The binder covers a mostly helical patch, edged by loops, on an arginine transporter from Alphaproteobacteria. It is a nanobody of 125 residues, numbered sequentially rather than by an antibody scheme. All structures and binding effects here are computed, not measured, and may be mistaken.

Target sequence: MKTFAFAAALAVFSVPVIEAHAGPIESACLRSDRPGASRGLCGCIQNAADLTLTRGDQKQAARFFRDPHEAQEVRQSDRRRDAAFWERYRRFGATAEAFCS

Starting nanobody: DVQLVESGGGLVQPGGSLRLSCAASGFTSGINMLGWFRQAPGKEREFIGAITWGLGITYYADSEQGRFTISRDNSKNTLYLQMNSLRPEDTAVYYCAKKKPGILDYSDPENYDYWGQGTLVTVSS

Predicted complex (target, then binder):
Amino acid sequence: MKTFAFAAALAVFSVPVIEAHAGPIESACLRSDRPGASRGLCGCIQNAADLTLTRGDQKQAARFFRDPHEAQEVRQSDRRRDAAFWERYRRFGATAEAFCS
Amino acid sequence: DVQLVESGGGLVQPGGSLRLSCAASGFTSGINMLGWFRQAPGKEREFIGAITWGLGITYYADSEQGRFTISRDNSKNTLYLQMNSLRPEDTAVYYCAKKKPGILDYSDPENYDYWGQGTLVTVSS
């Protein structure tokens, strides 16, 4: 006579979801008219950005989707902070090509 | 399936400018990288620069500072090489190429699996 009361509480778990908010690169990618933009590709590009760009870098890079002229200005800038950003941005591009091809 | 066709080569005087075009088609999904190379007579192919097709991010050989600019026109599926301040040493056949996917040195021509036929640039008085 051994009664095991497993009360399986089917509580609706508010599991603390670590919300994977779409990052700024993924959001800009999905809104773009870029051929081949998809959730899969844009998510992969965001992962490459997470590995190579700071959060501030990502906000700046997302503006390039909307205004490519701004990218040109940064590339041609002689400011040290712009040169440093451009170096990280180039690593981002190479990483995305390597893993999202 | 991938096709790359260069155009815009020709004869130009020293100090002049020239814009080369590469009509590109047949890419699969994903990010692709295209490169510009040149080959002078009797020399090996030399890396000029590359661009991530999907992102527009440019890379240049350490030796190519300030005179050459790589760009892309999304609406025309065309890659460009703008060459300014041309010198006789720039005389070469110029190629566009598509890099193999992966963690590969983009400056190494052996890492490119599709090549255009080339366009001749002659810089001479």
């Amino acid at each position: 006579m051994k009664t095991f009361a497993f009360a399986a509480a089917l509580a609706v778990f508010s599991v603390p979801v670590i919300e994977a908010h779409a990052g700024p690169i993924e959001s800009a990618c999905l809104r773009s008219d870029r051929p081949g933009a998809s959730r899969g590709l844009c998510g992969c590009i965001q992962n490459a950005a997470d590995l190579t760009l700071t959060r501030g870098d990502q906000k700046q890079a997302a503006r390039f989707f909307r205004d490519p002229h701004e990218a040109q200005e940064v590339r041609q800038s002689d400011r040290r902070r712009d040169a440093a950003f451009w170096e990280r941005y180039r690593r981002f591009g190479a990483t995305a090509e390597a893993f999202c091809s | 399936d991938v096709q790359l066709v260069e155009s815009g080569g020709g004869l130009v005087q020293p100090g002049g400018s020239l814009r080369l075009s590469c009509a590109a088609s047949g890419f699969t999904s994903g990010i692709n990288m295209l490169g510009w190379f040149r080959q002078a007579p009797g020399k090996e192919r030399e890396f000029i620069g590359a661009i991530t097709w999907g992102l527009g991010i440019t890379y240049y050989a350490d030796s190519e500072q300030g005179r050459f600019t790589i760009s892309r026109d999304n609406s025309k599926n065309t890659l460009y090489l703008q060459m300014n301040s041309l010198r006789p040493e720039d005389t070469a056949v110029y190629y566009c190429a598509k890099k193999k996917p992966g963690i590969l040195d983009y400056s190494d021509p052996e890492n490119y699996d599709y090549w255009g036929q080339g366009t001749l640039v002659t810089v001479s008085s």

At the start, the binder's CDR1 and CDR3 loops meet at target E97, which forms a salt bridge with binder K99. CDR2 reaches from target R34 and I45 to the helix carrying Y89 through A94.

## Trial 1: L55Y

Does L55Y, in CDR2, make the binder stick better? No, predicted binding is far worse. Leucine rests against the hydrophobic target residues I45 and F92, whereas the tyrosine variant has no reliable placement. Its larger, polar-tipped ring may fit poorly here.

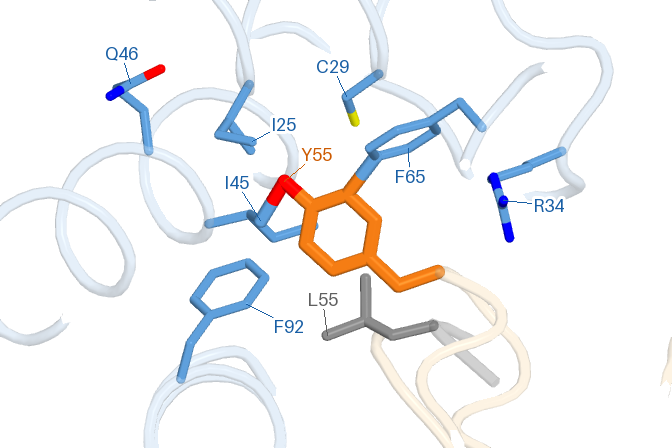
L55Y near target I45 and F92, with the old side chain gray, the new one orange and target residues blue. Only one of the repeated predictions is pictured each time, with dashes for its possible hydrogen bonds; the text goes by what most predictions agree on, which may be fewer bonds.

## Trial 2: I31H and I57M

Which way does binding move with I31H in CDR1 and I57M in CDR2? Sharply downward, the prediction says. Binder I31 lies against target I45, A96, E97 and C100, and binder I57 against target Y89 and F92. With polar histidine and flexible methionine the pose becomes uncertain, and neither change can be blamed alone.

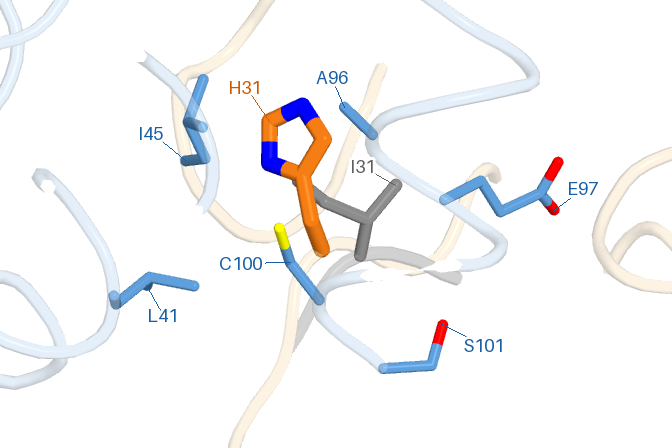
I31H among target I45, A96, E97 and C100.

## Trial 3: G54S

True or false: G54S, in CDR2, would favor binding? False; predicted binding is about the same. Serine keeps glycine's backbone hydrogen bond to target R34, and its small side chain adds no contact. Glycine stays.

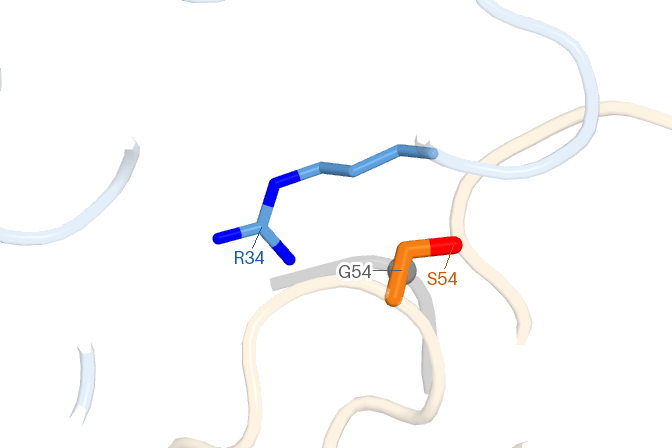
G54S beside target R34.

## Trial 4: I57W

Does I57W tighten the binder's hold? No, modelled binding is much weaker. Isoleucine sits against target Y89 and F92, but with tryptophan no dependable pose emerges. The double ring is perhaps too bulky, even for aromatic neighbors.

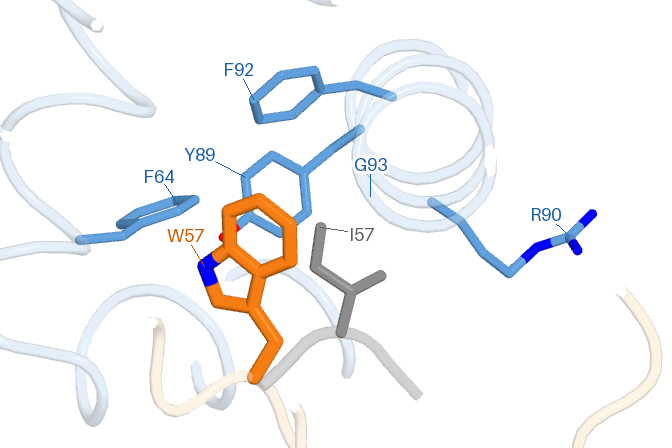
I57W near target Y89, R90 and F92.

## Trial 5: N32Y

Where does N32Y, in CDR1, take binding? Upward, by prediction, and the change is carried forward. Asparagine only grazes target E97, and tyrosine only grazes E97 and S101, so local contacts explain little. The benefit may be indirect: binder L104 now meets target A98 and F99, and binder Y106 meets target A94, although binder I31 and L55 lose touch with target I45.

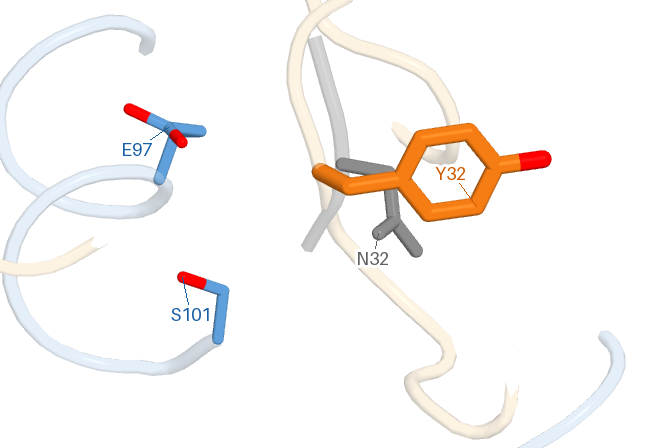
N32Y beside target E97 and S101.

## Trial 6: I57T and Y59Q

Is it true that I57T with Y59Q improves on the best design so far? No, the pair is expected to weaken binding. Threonine keeps isoleucine's contacts with target Y89 and R90 and adds G93. Binder Y59 lies against target R90 and A94 and hydrogen-bonds to both backbones, while glutamine engages only R90. Losing A94 could be the cost, though the changes are not separated.

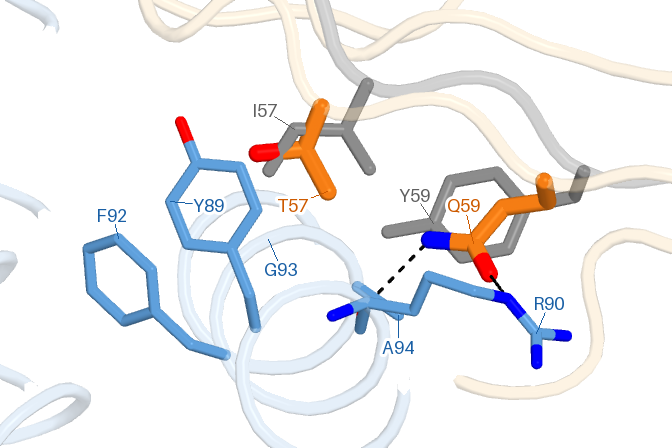
I57T and Y59Q along target Y89, R90, G93 and A94.

## Trial 7: I57Q and L104I

Do I57Q and the CDR3 change L104I help the binder stick? No, computed binding falls steeply. Binder I57 touches target Y89 and R90, and binder L104 covers target T95, A98 and F99, but the variant cannot be placed with confidence. Either the polar amide at 57 or the altered branching at 104 might spoil the fit.

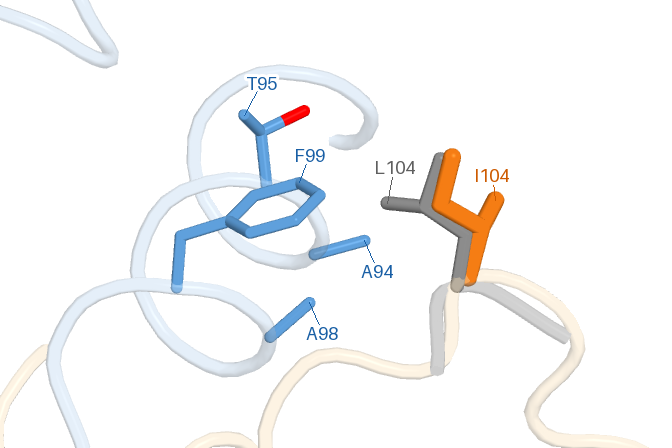
L104I laid onto the earlier pose, near target T95, A98 and F99.

## Trial 8: I103A

Which direction does binding take with I103A, in CDR3? Far downward, in the prediction. Isoleucine merely brushes target E97 and A98, and alanine makes no lasting contact. Yet the pose shifts, and binder Y59 loses its hydrogen bond and packing with target A94. The larger side chain may support the loop shape that positions the binder.

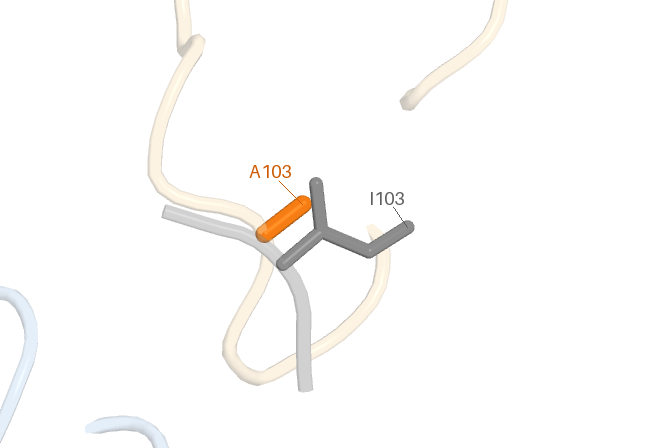
I103A with the old binder laid onto the new pose and no target residue close enough to draw.

## Trial 9: P101Y and I103Y

True or false: P101Y with I103Y would favor binding? False; predicted binding is far poorer. Both original CDR3 residues lightly touch target E97 and A98, and the proline also skims target S101. Two tyrosines leave the pose unresolved, possibly through added bulk or the loss of proline's rigidity.

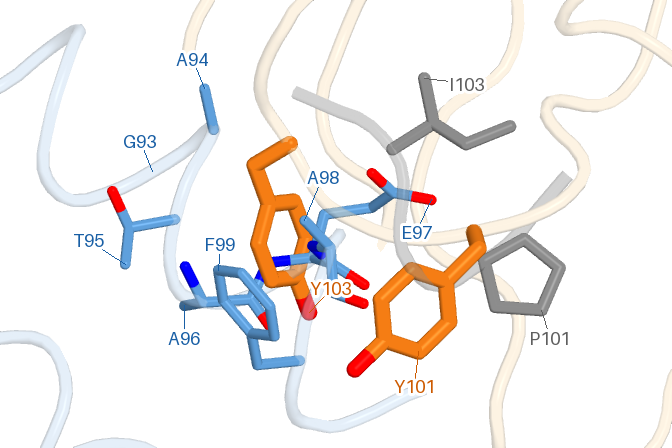
P101Y and I103Y laid onto the earlier pose, along target G93 through F99.

## Trial 10: I31L and G54F

Does the binder hold on better with I31L and G54F? Yes, predicted binding improves, and both changes are kept. Leucine retains contact with target A96, E97 and C100 but gives up S101. Phenylalanine preserves the backbone hydrogen bond to target R34 and adds packing against C29, R34, A37, L41 and I45. Binder L55 and I57 also regain target I45 and F92, respectively. Covering this largely hydrophobic patch is a plausible source of the gain, but G54F is never tried alone.

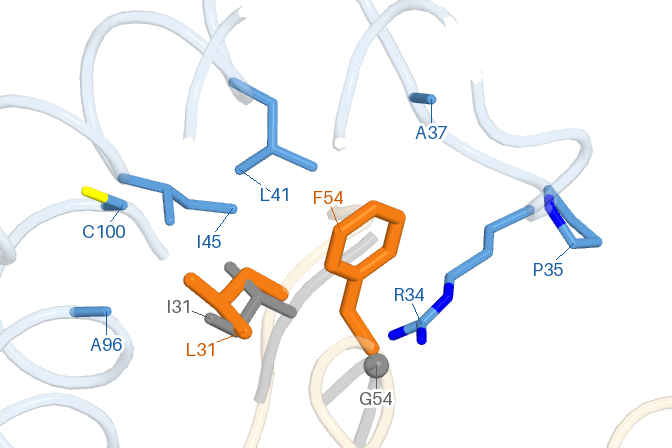
I31L and G54F among target R34, A37, L41, I45, A96 and C100.

## Trial 11: P101N and I103W

How does binding move with P101N and I103W? Downward, as modelled. Asparagine touches target S101 as proline does, and tryptophan makes firmer contact than isoleucine, lying on target T95 and A98. However, A98 loses its backbone hydrogen bond with binder G102 and its contact with binder L104. The big ring may gain its place at its neighbors' expense.

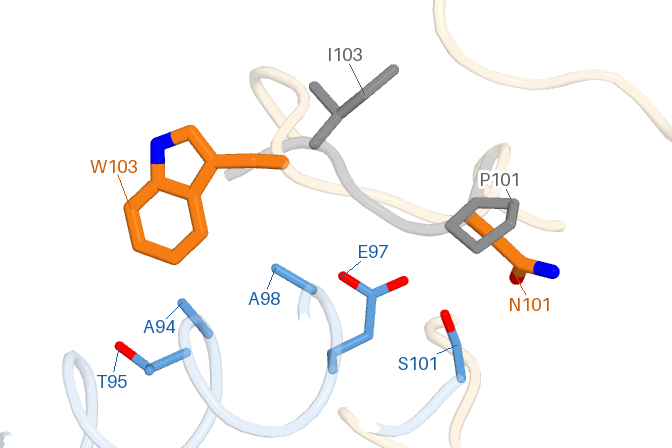
P101N and I103W near target T95, A98 and S101.

## Trial 12: L55Y beside F54

Is it true that L55Y helps once the binder has F54? No, it is predicted to hurt binding badly. Leucine nestles among target I45, F65 and F92. Tyrosine keeps only F65 of these, while gaining a backbone hydrogen bond to target R34. Binder L31 and M33 also let go of target E97, suggesting that the ring disturbs the wider interface.

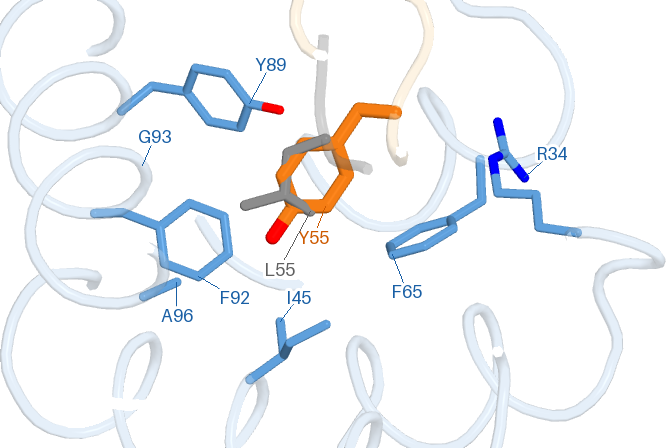
L55Y among target R34, I45, F65 and F92.

## Trial 13: L104W

Does L104W give a better grip? No, expected binding drops a long way. Leucine rests on target A98, whereas tryptophan lies on A94 and T95, about a helical turn away. The spot beside A98 seems to suit a smaller hydrophobic side chain.

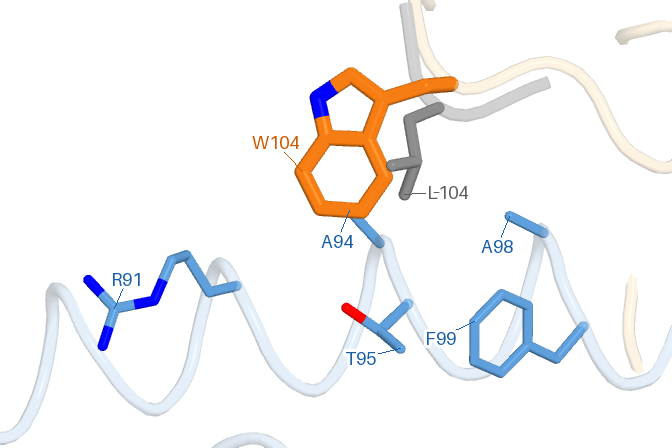
L104W near target A94, T95 and A98.

## Trial 14: L31E and P101N

Which way do L31E and P101N push binding? Neither way; the prediction stays roughly flat, and they are not kept. Glutamate retains leucine's contacts with target A96, E97 and C100, and its backbone hydrogen-bonds to C100 and S101. Asparagine adds another hydrogen bond to target S101. These gains may be offset as binder G102 and L104 release target A98, a loss seen in both trials containing P101N.

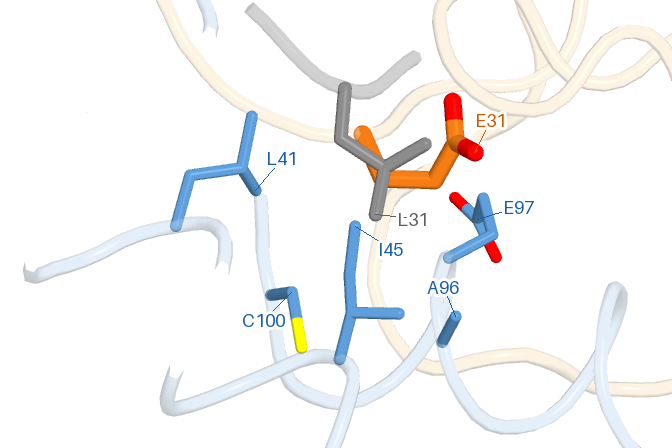
L31E beside target A96, E97 and C100.

## Trial 15: I57W and Y59W

True or false: I57W with Y59W would beat the best design so far? False; computed binding is far weaker. The pose shifts, and binder W57 keeps target Y89 and F92 but trades R90 for F64 and F65. Binder W59 meets target W86 instead of bonding to the R90 and A94 backbones. New aromatic contacts apparently cannot make up for the lost arrangement.

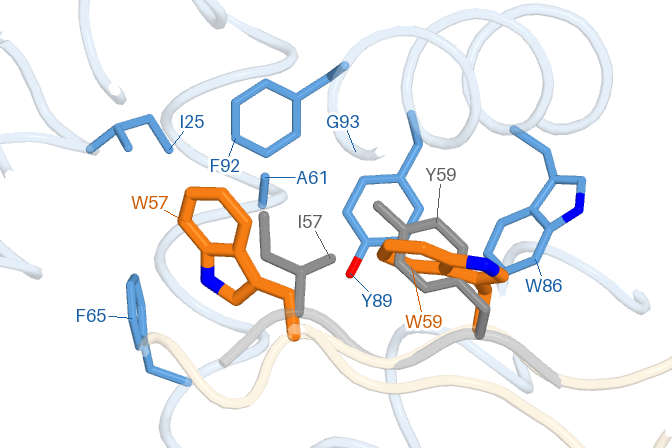
I57W and Y59W near target F65, W86, Y89 and F92, with the old binder laid onto the new pose.

## Trial 16: Y59N and Y106D

Do Y59N and the CDR3 change Y106D strengthen binding? No, they are predicted to weaken it greatly. Asparagine touches and hydrogen-bonds to target R90 but lacks tyrosine's bonds to the R90 and A94 backbones, probably for want of reach. Aspartate loses the faint contact that binder Y106 has with target A94. Either change could contribute.

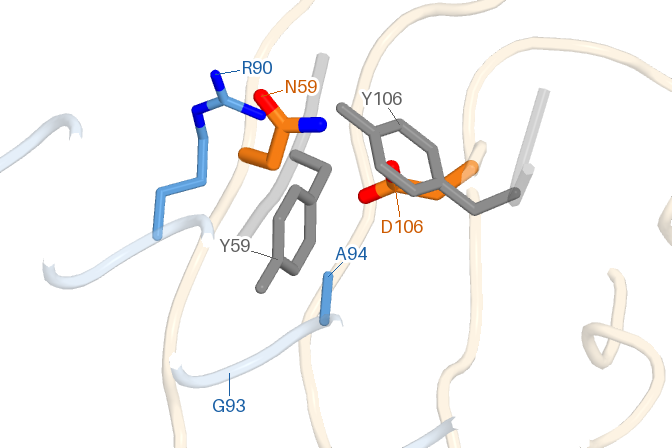
Y59N and Y106D near target R90, G93 and A94.

## What does this target want from a binder?

The best design overall carries I31L, N32Y and G54F. It is predicted to bind far better than the start, with a confidently modelled interface.

Final nanobody: DVQLVESGGGLVQPGGSLRLSCAASGFTSGLYMLGWFRQAPGKEREFIGAITWFLGITYYADSEQGRFTISRDNSKNTLYLQMNSLRPEDTAVYYCAKKKPGILDYSDPENYDYWGQGTLVTVSS

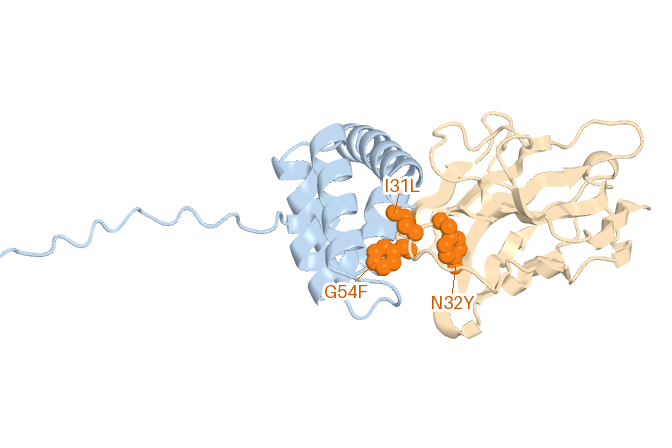
The whole final complex, with the target pale blue, the binder pale orange and the side chains of I31L, N32Y and G54F as orange spheres.

The predictions favor a hydrophobic CDR2 with bulk in particular places: phenylalanine at binder 54 against target L41 and I45, medium aliphatic side chains at binder 55 and 57 around target F92, and tyrosine at binder 59 bonding to the target's helix backbone. In CDR1 they favor tyrosine at 32 and accept leucine at 31, which joins binder M33 and the positively charged K99 around target E97. In CDR3 they favor keeping G102 and L104 on target A98, with isoleucine between them.

They disfavor tyrosine at binder 55, tryptophan at 57 or 104, and alanine at 103. Every replacement of binder Y59 also lowers predicted binding, though always alongside another change. Added contacts appear most useful when the existing backbone hydrogen bonds survive.